Editing a nanobody against Vibrio cholerae holo-[acyl-carrier-protein] synthase

Target, holo-[acyl-carrier-protein] synthase from Vibrio cholerae serotype O1: MIVGLGTDIAEIERVEKALARSGENFARRILTDSELEQFHASKQQGRFLAKRFAAKEAASKALGTGIAQGVTFHDFTISHDKLGKPLLILSGQAAELASQLQVENIHLSISDERHYAMATVILERR

Starting nanobody, numbered sequentially along the chain: QVQLQESGGGLVQAGGSLRLSCAASGSSVTIVRTDWDRQAPGKQRELVATITSSGTINYADSVKGRFTISRDNAKNTVYLQMNSLKPEDTAVYYCNANSGYIGGRAQGYWGQGTQVTVSS

Predicted starting complex, target first:
Amino acid sequence: MIVGLGTDIAEIERVEKALARSGENFARRILTDSELEQFHASKQQGRFLAKRFAAKEAASKALGTGIAQGVTFHDFTISHDKLGKPLLILSGQAAELASQLQVENIHLSISDERHYAMATVILERR
Amino acid sequence: QVQLQESGGGLVQAGGSLRLSCAASGSSVTIVRTDWDRQAPGKQRELVATITSSGTINYADSVKGRFTISRDNAKNTVYLQMNSLKPEDTAVYYCNANSGYIGGRAQGYWGQGTQVTVSS
Repeated sequence: MIVGLGTDIAEIERVEKALARSGENFARRILTDSELEQFHASKQQGRFLAKRFAAKEAASKALGTGIAQGVTFHDFTISHDKLGKPLLILSGQAAELASQLQVENIHLSISDERHYAMATVILERR
Repeated sequence: QVQLQESGGGLVQAGGSLRLSCAASGSSVTIVRTDWDRQAPGKQRELVATITSSGTINYADSVKGRFTISRDNAKNTVYLQMNSLKPEDTAVYYCNANSGYIGGRAQGYWGQGTQVTVSS
């Protein structure tokens, strides 16, 4: 049973401009420590950040709060399976809310093209 | 890996009190929600009480005013204080916990249960 759905689209140029203006502080607001290490190794930092931003916004929308009410960007971490499929790790307030919704499985899809990154998140319970 | 161990069950007369403990052991893992469930013979398991890491607490209607859930973070232990016990409270009591979501999946843990028997 689906108990949440969220989607978000991020313009890569807008993320790049924010990154140029605020530097690493902007990335740190969005990324966890493990993701920040990957960000520094990325050859396309703006695109990397735009994808993570869209994924975390989509996840927060699926929870029903957005990035608000104690839910922060650091409650979400993007990981990958052996095939490179993106997966969500939830902690903190985001995990607490998902647990209250009885979420067992979280589905994440990320797509990007020249100008945009998009993410969709589905929260599923039994 | 987190392991949950319930303790504090036993035989008690109606009107008495018991305190159940759910101790979490293993790696340092943050628990975001802990529930006490119970299952009486021939009945389905039911939620009794819940406590979240933010301190949100909920009780089943059948135990409100008699049971109190609490948490001691230093000991990684959640308690269920059961007062004014009734024969209807007789059940195996289980704790279970959610430690978040990894790989898009809920990280759930269950104890083996502790028997509570309330005699009239």

All structures and binding effects here were computed rather than measured, and they could be mistaken.

Candidate 1. With G108R, the predicted affinity of the binder for the target stayed about where it was. Gly108 in CDR3 had made no steady contact, whereas the arginine formed a salt bridge with target Glu104, and binder Asn98 gained a hydrogen bond to target Ser99. The new charge pair may have barely repaid the cost of shedding water. The edit was not kept.

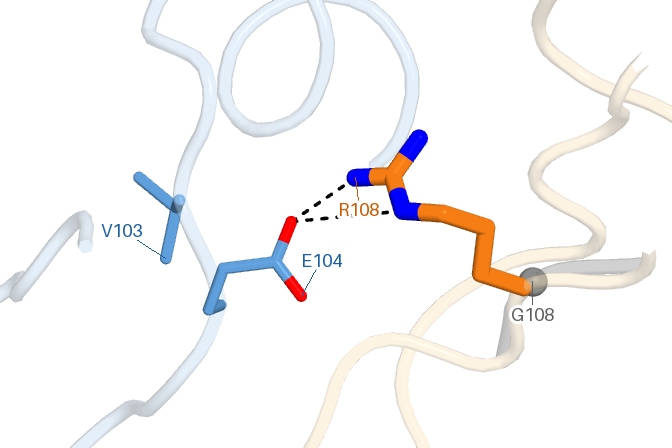
G108R near target Val103 and Glu104, with the old side chain in gray, the new one in orange and target residues in blue. Throughout, dashed lines are the polar contacts of just the one model drawn; the text goes by what most predictions agree on, which may be fewer bonds.

Candidate 2. Introduced into the running best, T52R produced a large predicted loss in binding. Thr52 in CDR2 had packed against and hydrogen-bonded to Glu96 on a target helix. Arginine made a salt bridge there and reached target Gln100, but binder Val32 lost its contact with target Ala95, and binder Ser54 its hydrogen bond to Glu96. The long side chain probably disturbed its neighbors' fit.

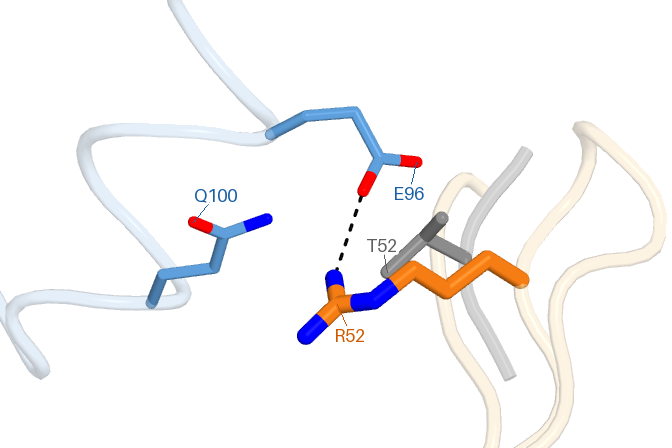
T52R beside target Glu96 and Gln100.

Candidate 3. With Y101F, the modelled association with the target seemed to deteriorate sharply. Tyr101 in CDR3 had nestled among target Leu90, Ala95, Ala98, Val103 and Ile106, pairing its backbone with Leu90 and hydrogen-bonding to the backbone of Ala98, Ser99 and Val103. The variant could not be placed reliably on the target. Since phenylalanine lacks only the hydroxyl, that group appeared essential to the anchor.

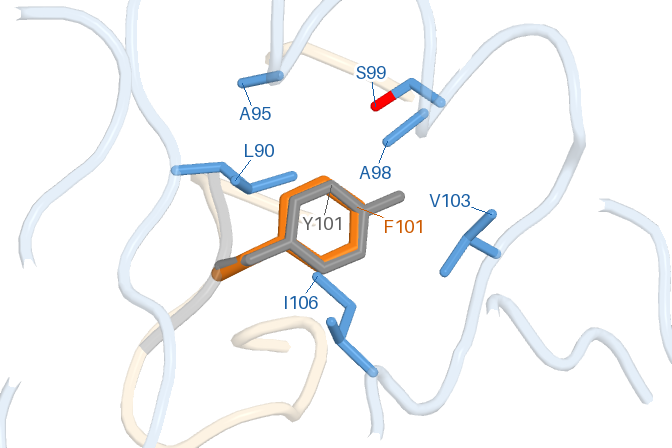
Y101F among target Leu90, Ala95, Ala98, Ser99, Val103 and Ile106.

Candidate 4. The T56N variant looked like a better binder than the running best in the prediction. Thr56 in CDR2 had only grazed target Glu96, and asparagine brushed Glu96 and Gln100 just as lightly. These faint contacts did not explain the gain. T56N was carried forward.

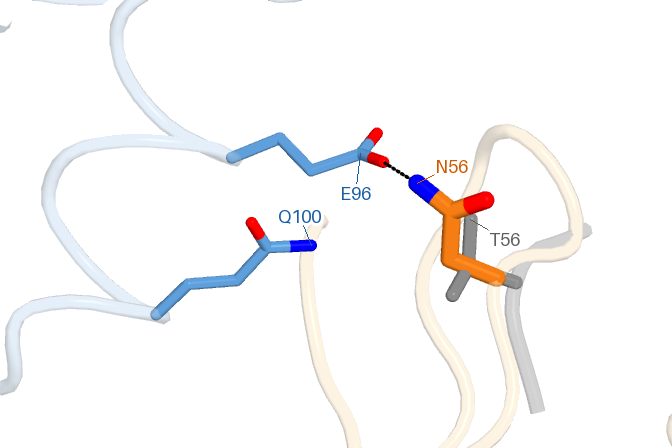
T56N near target Glu96 and Gln100.

Candidate 5. With G104T, the predicted affinity fell steeply. Gly104 in CDR3 had made backbone-to-backbone hydrogen bonds with Leu88 and Ile106, both in target strands, and with threonine no dependable binding arrangement emerged. Such close backbone pairing may leave no room for a side chain, or may need a conformation that only glycine adopts easily.

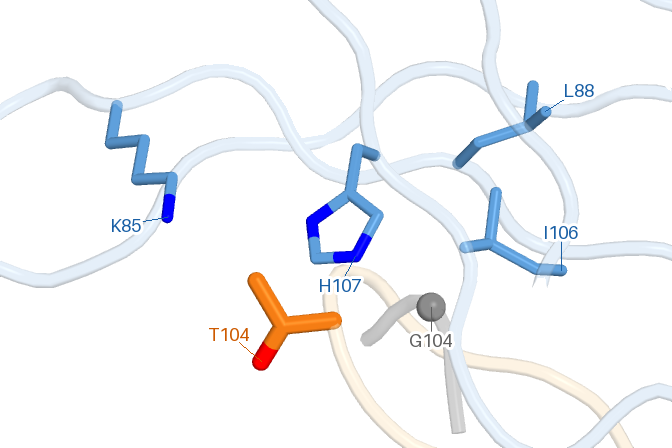
G104T with target Lys85, Leu88, Ile106 and His107.

Candidate 6. Introduced into the running best, S54T produced a computed loss in binding. Ser54 in CDR2 had hydrogen-bonded to target Glu96 through both its backbone and its side chain. Threonine kept the side-chain bond and added packing but gave up the backbone bond, suggesting that extra bulk spoiled the loop's fit around the carboxylate.

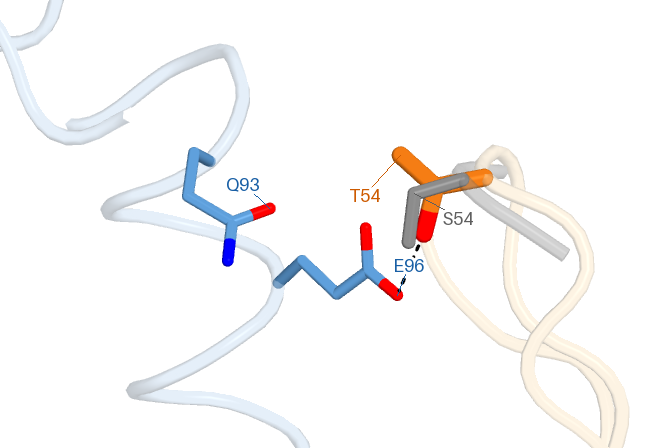
S54T beside target Gln93 and Glu96.

Candidate 7. With R33E, the predicted association seemed to weaken. Arg33 in CDR1 had rested against target Ser99. Glutamate kept that contact and added a hydrogen bond to the serine, as did binder Asn98. The new bonds did not account for the loss, though a negative charge near target Glu96 may have been unfavorable.

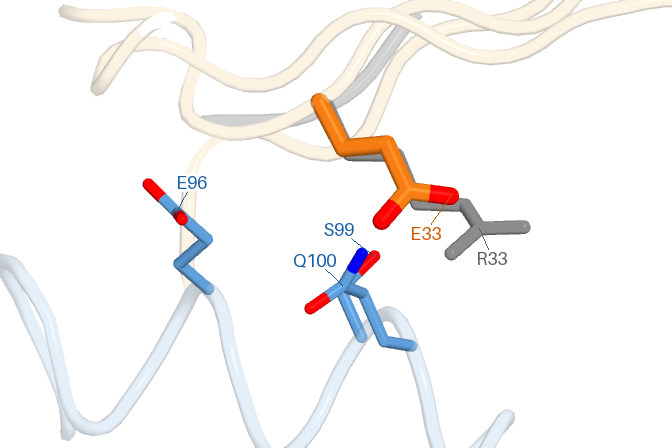
R33E near target Glu96, Ser99 and Gln100.

Candidate 8. The R33Q variant was predicted to be a better binder than the running best. Where arginine had only packed against target Ser99, glutamine also hydrogen-bonded to its side chain and to the backbone of Ser99 and Gln100. Binder Asn98 traded its packing on Ser99 for a hydrogen bond. Unlike glutamate, a neutral amide can donate to backbone carbonyls, which likely suited the end of this helix. R33Q joined T56N in the running best.

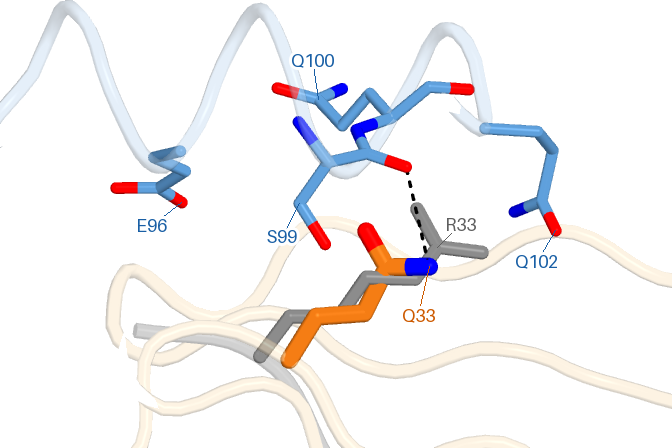
R33Q near target Glu96, Ser99, Gln100 and Gln102.

Candidate 9. With R105F, the computed affinity for the target dropped. Arg105 in CDR3 had lain at the edge of contact with target Glu104 and Asn105, while phenylalanine packed against Asn105. A hydrophobic ring was perhaps a poor match for this polar stretch of strand, and any attraction between the arginine and Glu104 was forfeited.

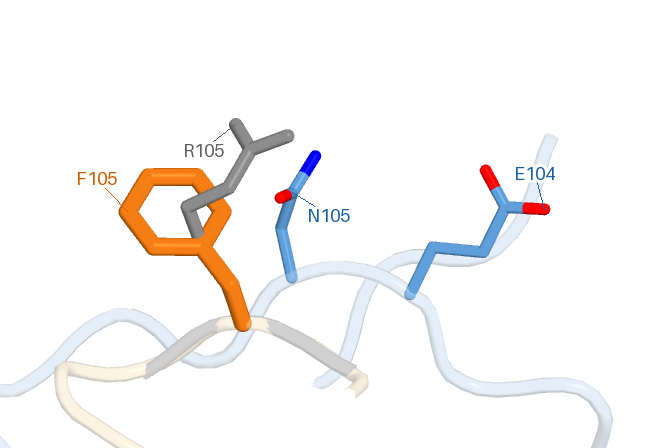
R105F beside target Glu104 and Asn105.

Candidate 10. Introduced into the running best, S54R produced a predicted loss in binding. Arginine retained the backbone hydrogen bond to target Glu96, replaced the serine hydroxyl's bond with a salt bridge, packed on Glu96 and Gln93, and hydrogen-bonded to Gln93. The richer contacts did not explain the outcome. Taken with S54T, it suggested that this position preferred a small side chain.

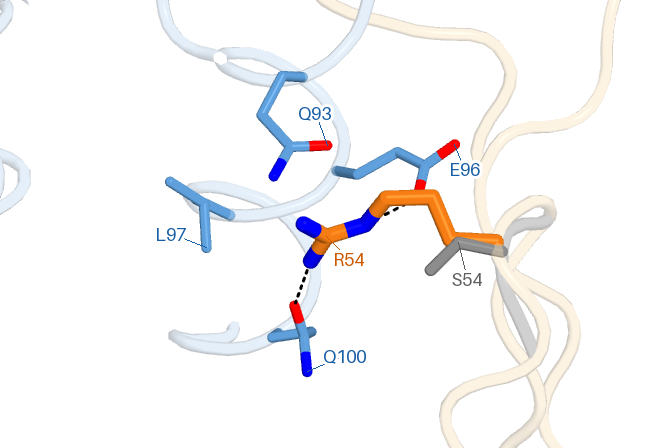
S54R with target Gln93, Glu96, Leu97 and Gln100.

Candidate 11. With Y101D, the modelled association seemed to worsen greatly. No trustworthy complex was obtained to compare with the packing and hydrogen bonds of Tyr101. Aspartate is short and charged, so it presumably could neither fill the hydrophobic pocket around target Leu90, Val103 and Ile106 nor stand in for the hydroxyl.

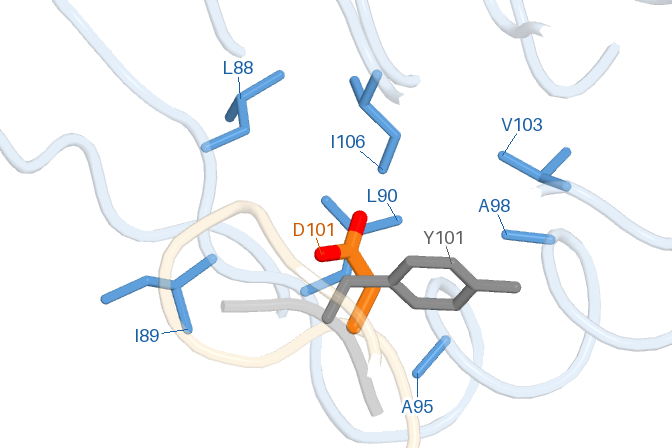
Y101D laid onto the earlier design's pose, among target Leu88, Leu90, Ala95, Ala98, Val103 and Ile106.

Candidate 12. The T52N variant looked, by computation, like a worse binder than the running best. Thr52 had hydrogen-bonded to target Glu96 and now packed on both Glu96 and Gln100, but asparagine scarcely met either. Binder Gln33 also lost its bond to the target Ser99 side chain, and binder Ser54 its backbone bond to Glu96. As with arginine, replacing threonine seemed to unsettle neighboring contacts.

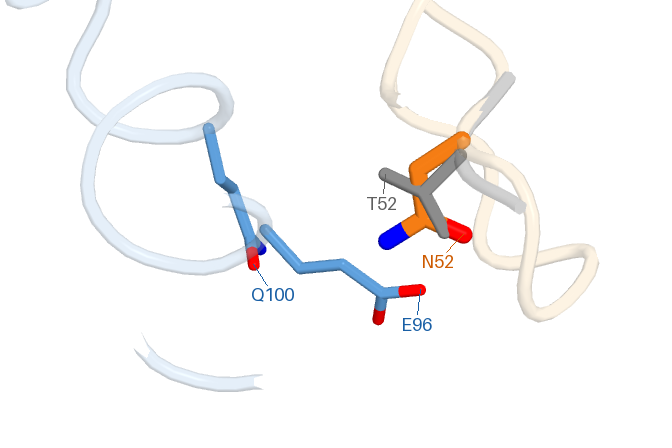
T52N beside target Glu96 and Gln100.

Candidate 13. With Y101R, the predicted affinity fell a long way. The variant's position on the target was uncertain, so no new contacts could be assigned. Arginine has length and hydrogen-bond donors, but it would probably bury a charge where the tyrosine ring had met nonpolar side chains.

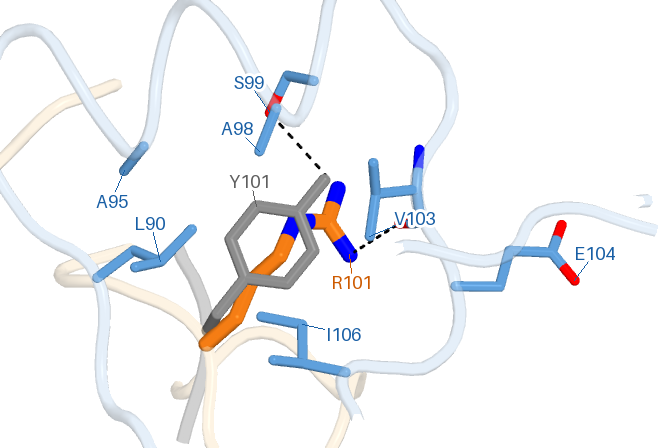
Y101R among target Leu90, Ala95, Ala98, Ser99, Val103 and Ile106.

Candidate 14. Introduced into the running best, V32I produced a predicted gain in binding. Val32 in CDR1 had packed against target Ala95, and isoleucine extended to Ser99 as well. Elsewhere, binder Asp35 gained a hydrogen bond to target Gln102, framework Leu47 packed on that glutamine, and framework Asp37 formed a salt bridge with target Arg126. The added carbon may have seated the binder more snugly on the helix. V32I was carried forward with R33Q and T56N.

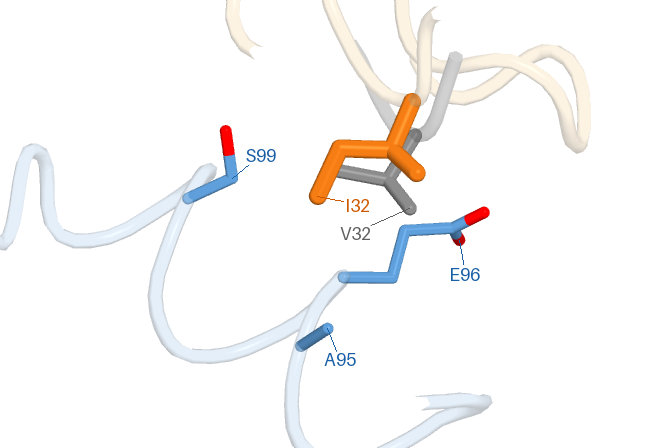
V32I against target Ala95, Glu96 and Ser99.

Candidate 15. With Y101L, the computed association seemed to deteriorate severely. Tyr101 had kept its pocket and hydrogen bonds and by now also packed on target Ser99, whereas leucine yielded no convincing placement. With phenylalanine, aspartate and arginine faring similarly, the site appeared to need the ring and hydroxyl together.

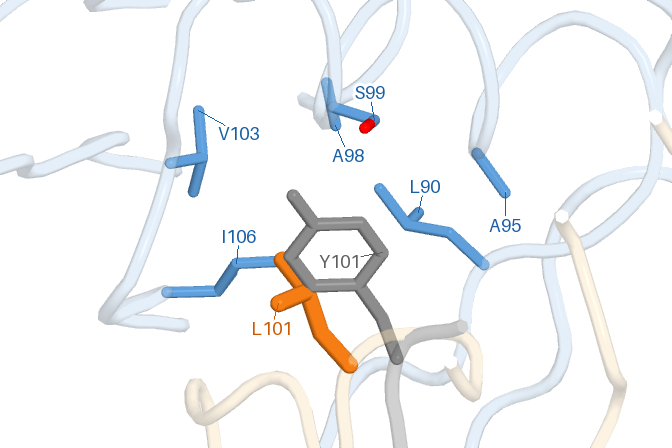
Y101L among target Leu90, Ala95, Ala98, Ser99, Val103 and Ile106.

Candidate 16. The T52I variant was modelled as a worse binder than the running best. Thr52 now packed on target Glu96 and Gln100 without a hydrogen bond, and isoleucine did the same. However, binder Leu47 lost contact with target Gln102, and binder Trp110 with target Arg126. Every replacement tried here was larger than threonine and cost contacts elsewhere, which pointed to limited room.

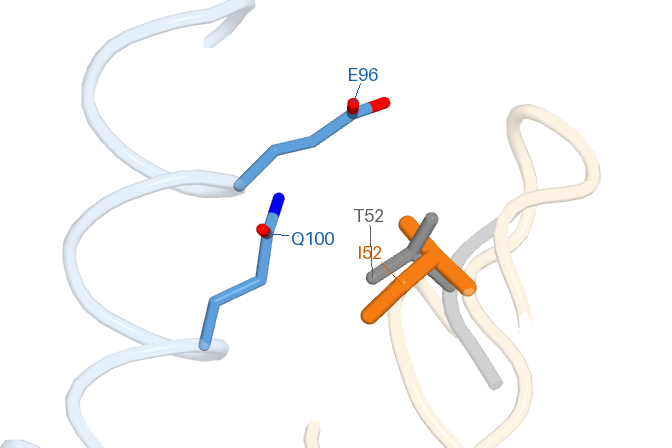
T52I beside target Glu96 and Gln100.

Candidate 17. With I32T, the predicted affinity fell markedly. Threonine exchanged the isoleucine's packing on target Ala95 and Ser99 for a hydrogen bond to Ser99. Also lost were the bonds from binder Gln33 to the Ser99 side chain and from binder Asp35 to target Gln102, along with the salt bridge between binder Asp37 and target Arg126. Because threonine is close to valine in size, its polarity was the likely problem.

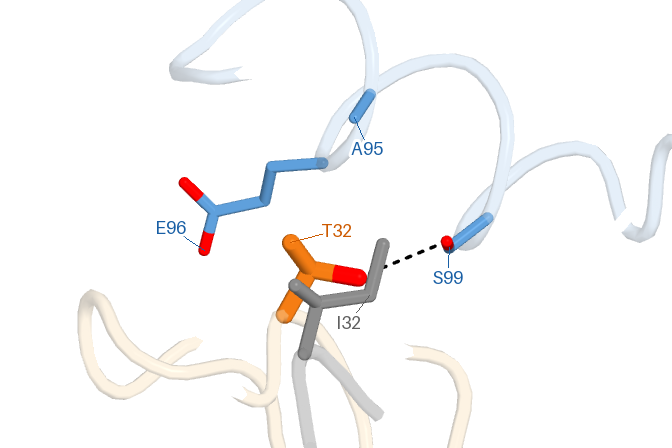
I32T against target Ala95, Glu96 and Ser99.

The best design overall was candidate 14, carrying V32I+R33Q+T56N, which had a confidently modelled interface and was predicted to bind far better than the start: QVQLQESGGGLVQAGGSLRLSCAASGSSVTIIQTDWDRQAPGKQRELVATITSSGNINYADSVKGRFTISRDNAKNTVYLQMNSLKPEDTAVYYCNANSGYIGGRAQGYWGQGTQVTVSS

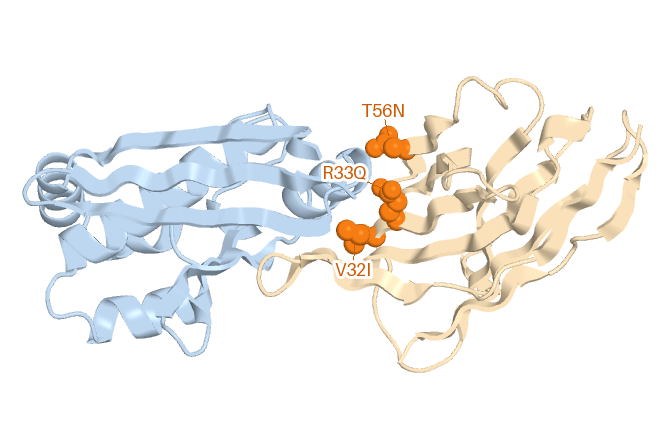
The whole final complex, with the target in pale blue, the binder in pale orange and the side chains that differ from the start as orange spheres.

For this target, the predictions favored a CDR3 anchored by Tyr101, with its ring in the pocket around target Leu90, Val103 and Ile106 and its hydroxyl bonded to the target backbone. Binder Gly104 and Ala106 paired backbones with the target strands, and arginine was preferred to phenylalanine between them. Along the target helix, the predictions favored hydrophobic Ile32 against Ala95 and Ser99, neutral Gln33 bonding to Ser99 and Gln100, and compact Thr52 and Ser54 around Glu96. Binder Asn56 helped for unclear reasons. Binder Asp35, Asp37, Leu47 and Trp110 extended the interface to target Gln102 and Arg126, though they were never edited.

The predictions argued against replacing binder Tyr101 or Gly104, enlarging positions 52 or 54, making position 32 polar, or putting a negative charge at 33. Arginines that added salt bridges to target Glu96 or Glu104 brought no predicted gain, so close fit appeared to matter more than extra charge pairs.